A lone tyrosine sits among the aliphatic and charged side chains of the binding site on this target, a STAS domain-containing protein from Thauera. The structures here are computed, so every effect on binding is a prediction rather than a measurement.

Target sequence: MSASIAEVFRPEGALTILGRVEPVLEEGRRRLAAGDVSIDLSALVEADSVVVAMLLDWQRAARRAGHRLEIRALPDGLQSLADLYGVDGLLAAAGEEAR

Starting binder, 68 residues: SEEQERMVEFLTDLLMLAIAAGDPEMVKKAAEKIVEIAKNMSPEAKELAKDNLRSLGPEFEPYIEALN

Each trial mutates the template, the best design so far. Mutated positions always belong to the binder.

## Trial 1

What does M to L at position 7, in helix 1, do? Predicted binding is reduced. Methionine lies against the target's E22, L25 and E26, whereas leucine keeps only E22, probably because its branched chain has less reach. The template stays.

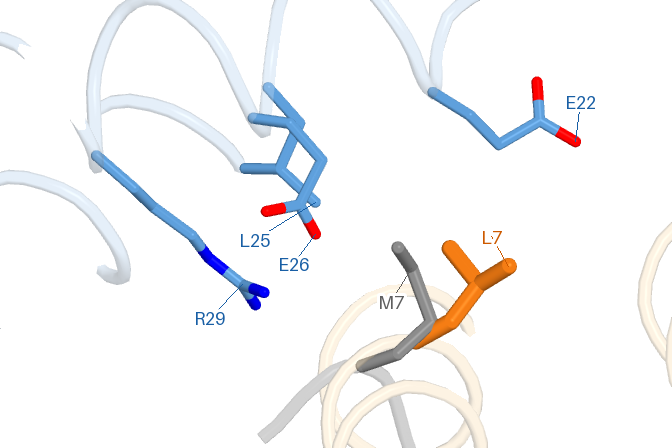
M to L at position 7 near target E22, L25 and E26, with the old side chain gray, the new one orange and target residues blue. In every panel, a dashed line is a polar contact in that particular model; the text follows the consensus of the predictions, so the two can differ.

## Trial 2

What follows from F to E at position 10, M to I at 16 and L to G at 17? Predicted binding is sharply reduced, and no reliable complex emerges. In the template, F10 rests on the target's V21, L25, V50, A53 and M54, M16 on Y85, and L17 on V52, A53 and Y85. Adding charge and removing bulk plausibly spoil this hydrophobic face, though no single mutation can be blamed.

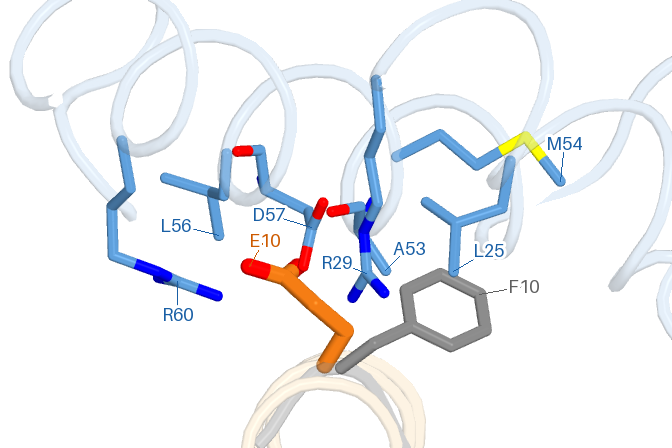
F to E at position 10, overlaid on the template's pose near target L25, A53 and M54.

## Trial 3

How does K to E at position 33, in helix 2, fare? The variant is predicted to bind far more weakly and has no dependable pose. Lysine hydrogen-bonds to the backbone of the target's loop residues I17 and G19, and leans on I17. Glutamate cannot donate such bonds, which may explain the loss.

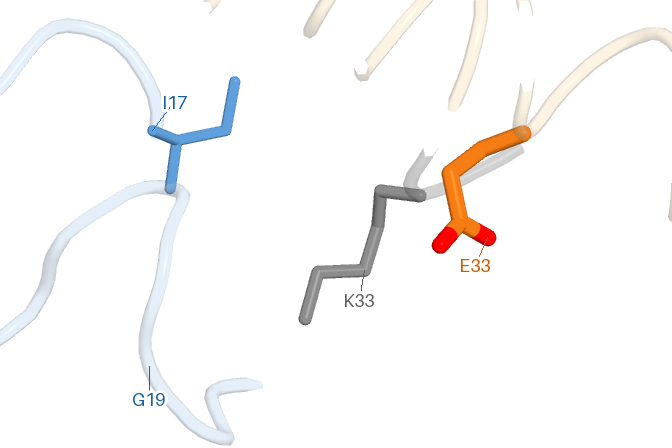
K to E at position 33 beside target I17 and G19.

## Trial 4

What about F to H at position 10? Predicted binding is greatly reduced, and the binder's placement becomes uncertain. Histidine keeps a ring but is smaller and more polar, apparently a poor match for the greasy surface around the target's L25, A53 and M54.

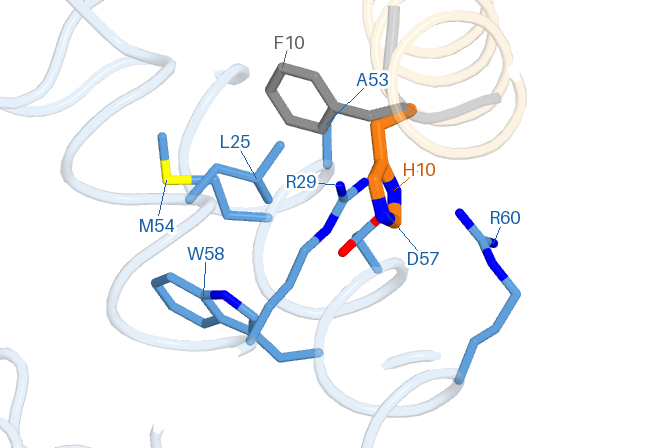
F to H at position 10, overlaid on the template's pose near target L25, A53 and M54.

## Trial 5

What is the effect of L to I at position 17, in helix 1? Predicted binding is improved. Isoleucine keeps leucine's contacts with the target's V52 and A53 but loses Y85 in this model. Its shape may fit better, though the contacts do not explain the gain. This variant becomes the template.

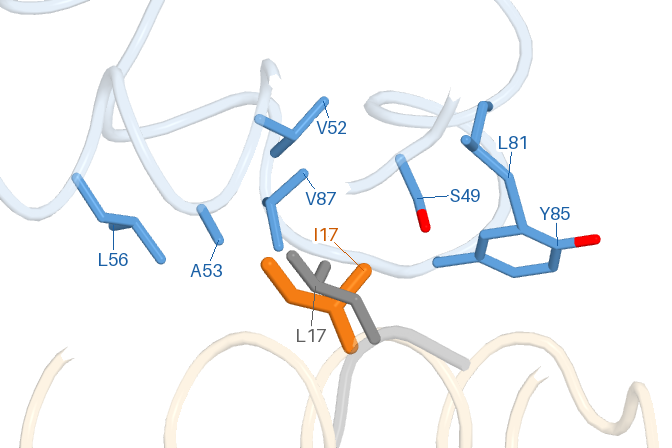
L to I at position 17 among target V52, A53 and Y85.

## Trial 6

How does A to E at position 21, in helix 1, turn out? The design is predicted to bind more tightly. Alanine has no consistent partner, while glutamate hydrogen-bonds to the target's S49 and lies against L81. That added reach seems to outweigh a lost contact between binder A20 and target Y85. The mutation joins the template.

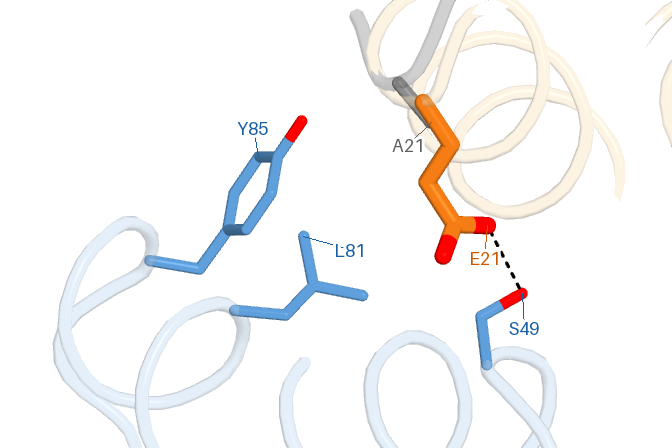
A to E at position 21 near target S49, L81 and Y85.

## Trial 7

What happens with L to V at position 14, K to Q at 29 and N to S at 40? Predicted binding is reduced. Where leucine meets the target's I17, V50 and A53, valine meets only V50. Position 29 keeps target I17 and L18, position 40 stays clear of the target, and binder K33 gains a salt bridge to target E22. Lost packing is a plausible cause, but the mutations are not separated here.

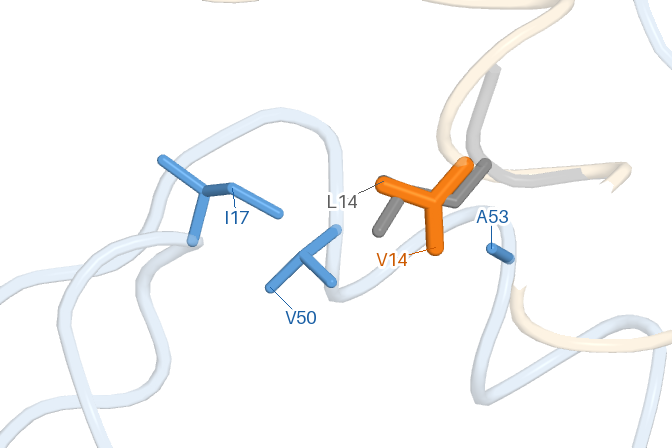
L to V at position 14 near target I17, V50 and A53.

## Trial 8

And L to V at position 14 alone? Predicted binding is greatly reduced. Valine holds the target's V50 and A53 but misses I17, suggesting it is too short. Binder E9 also loses its salt bridge to target R60, and binder F10 loses target D57. Why this fares worse than the combination in trial 7 is unclear.

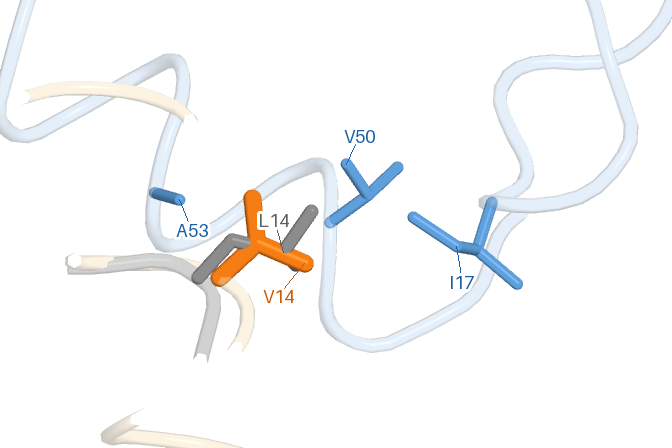
L to V at position 14 on its own, with target I17, V50 and A53.

## Trial 9

What does K to Q at position 29, in helix 2, do alone? Predicted binding is essentially unchanged. Glutamine lies against the target's I17 and L18 as lysine does, so the charge seems dispensable. Binder M26 loses touch with target D48, and the template keeps its lysine.

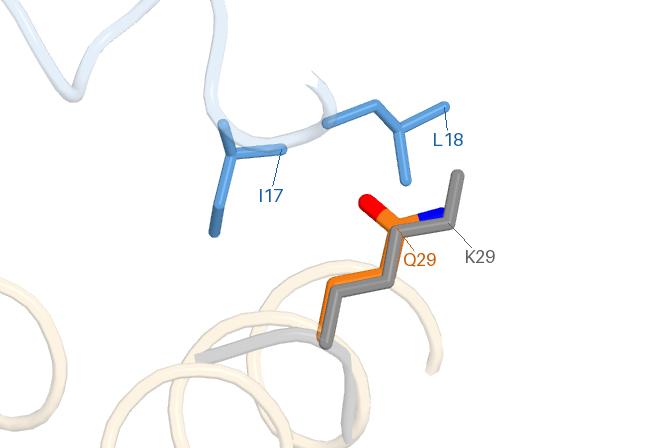
K to Q at position 29 beside target I17 and L18.

## Trial 10

How does W in place of M at position 7 fare? The variant is predicted to bind more weakly. Tryptophan adds target E26 to the E22 and L25 that methionine now touches. However, the binder loses hydrogen bonds from R6 to target R29 and from K33 to target G19, along with the contact between F10 and target V21. Together with trial 1, this suggests a slender, flexible chain fits best.

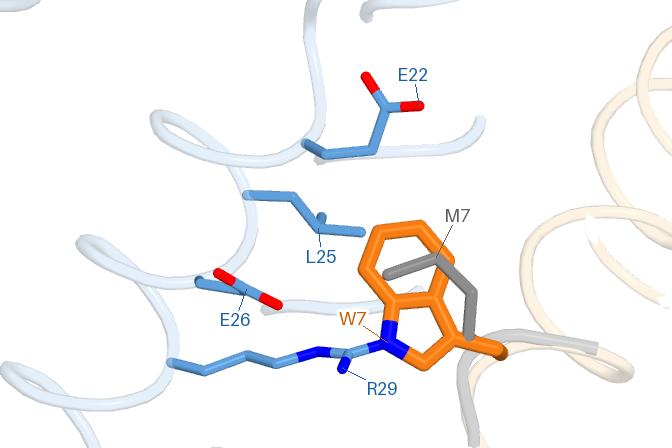
M to W at position 7 near target E22, L25 and E26.

## Trial 11

What comes of F to E at position 10, L to P at 14 and K to E at 33? Predicted binding is sharply reduced, and the binder sits differently. E10 has no steady partner, P14 meets target L90, and E33 leaves the target's loop for S49 and Y85. Proline can disrupt a helix, but its share of the loss cannot be isolated.

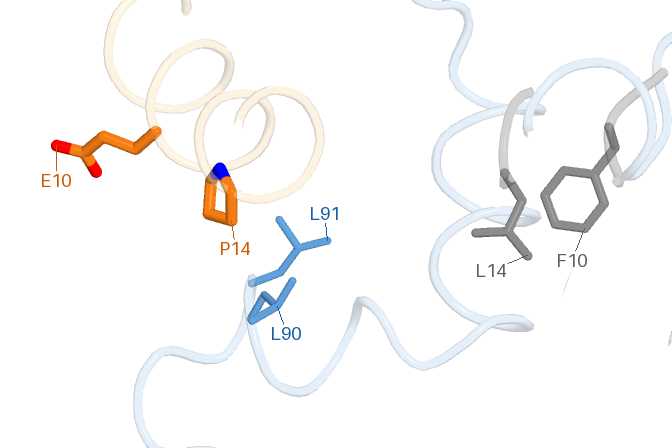
F to E at position 10 and L to P at 14, with the old binder overlaid on the new pose near target L90 and L91.

## Trial 12

What about K to L at position 33? The design is predicted to bind much more weakly, with no trustworthy pose. Leucine offers a nonpolar surface but, like glutamate, lacks a side-chain donor. Lysine's hydrogen bonds to the backbone of target I17 and G19 therefore look important.

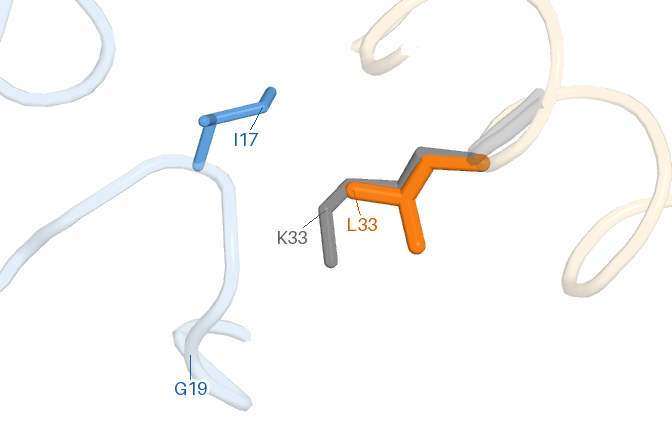
K to L at position 33, overlaid on the template's pose beside target I17 and G19.

## Trial 13

What is the result of E to V at position 3, early in helix 1? Predicted binding is greatly reduced, and no convincing complex forms. The glutamate only grazes the target's R29, so the contacts do not explain so large an effect.

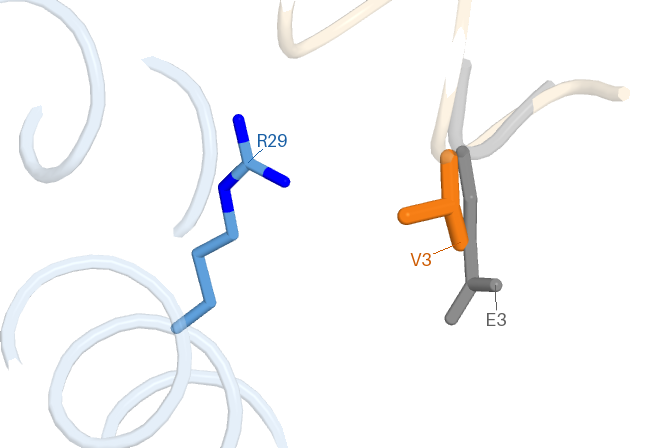
E to V at position 3, overlaid on the template's pose near target R29.

## Trial 14

How does I to K at position 37, in helix 2, turn out? The variant is predicted to bind far more weakly. Isoleucine rests against the target's E22, and the new lysine forms a salt bridge with it, as does binder K33. Meanwhile, binder M7 loses target E22, K29 loses target I17, and R6 loses its hydrogen bond to target R29. The charge pairs seem not to repay the disturbed packing.

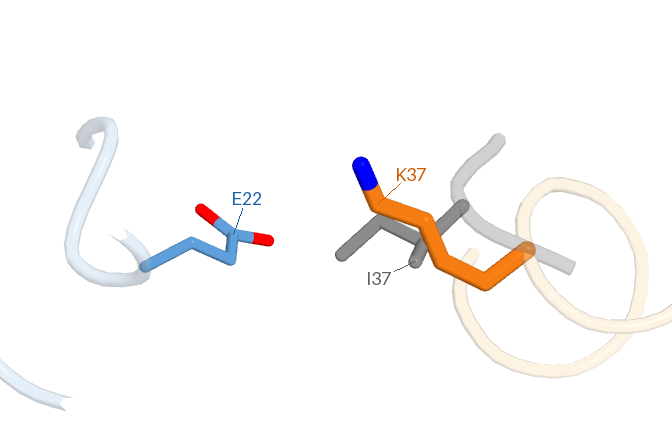
I to K at position 37 beside target E22.

## Trial 15

What follows from L to I at position 14, M to F at 16 and I to W at 17? Predicted binding is sharply reduced, leaving the pose unresolved. In the template, L14 fits against the target's I17, V50 and A53, M16 brushes Y85, and the binder's own I17 now meets V52, A53, L81 and Y85. The larger rings may crowd this surface, but the individual effects are unknown.

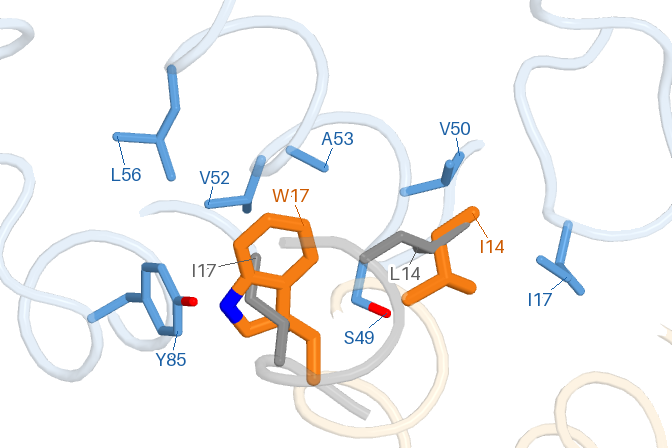
I to W at position 17 and L to I at 14 among target I17, V50, V52, A53 and Y85.

## Trial 16

What happens with E to S at position 3, M to H at 26 and K to Q at 29? Predicted binding is improved. Serine makes no lasting contact, histidine keeps target I17 but gives up D48, and glutamine keeps target I17 and L18. Elsewhere, the target's Y85 gains a backbone hydrogen bond with binder M16 and regains contact with A20, which may help. The position 29 mutation is neutral alone, and credit cannot be assigned within the set. All three enter the template.

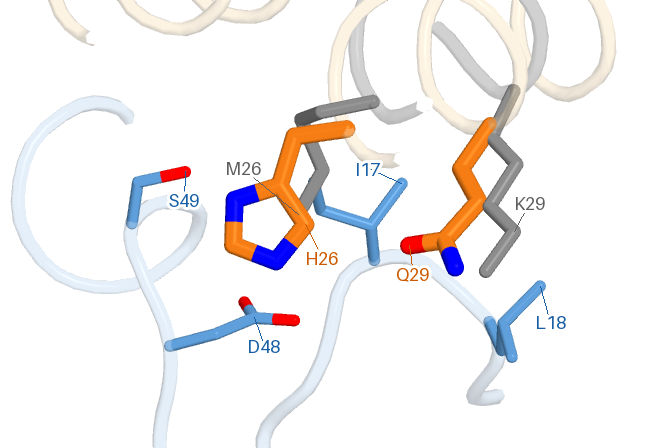
M to H at position 26 and K to Q at 29 near target I17, L18 and D48.

## What the target wants

The best design combines the mutations of trials 5, 6 and 16. It has a confidently modeled interface and is predicted to bind far more tightly than the start.

Final binder: SESQERMVEFLTDLLMIAIAEGDPEHVKQAAEKIVEIAKNMSPEAKELAKDNLRSLGPEFEPYIEALN

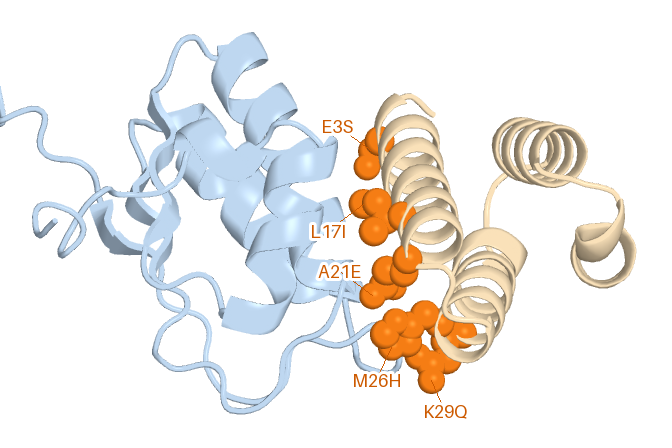
The final complex, with the target pale blue, the binder pale orange and side chains that differ from the start as orange spheres.

On binder helix 1, the predictions favor a hydrophobic face: flexible methionine at 7, phenylalanine at 10, leucine at 14 and isoleucine at 17, covering the target from L25 across V50 and A53 to Y85. At its edge, they favor glutamate at 21 to reach target S49. Binder E9 and D13 pair with target R60, though neither is tested by mutation.

On helix 2, they favor lysine at 33 to hydrogen-bond to the target's loop backbone, and isoleucine at 37 against target E22. Position 29 accepts lysine or glutamine.

The predictions argue against polar residues at 10, a shorter chain at 14, leucine or tryptophan at 7, valine at 3, losing the donor at 33, and trading the packing at 37 for a salt bridge.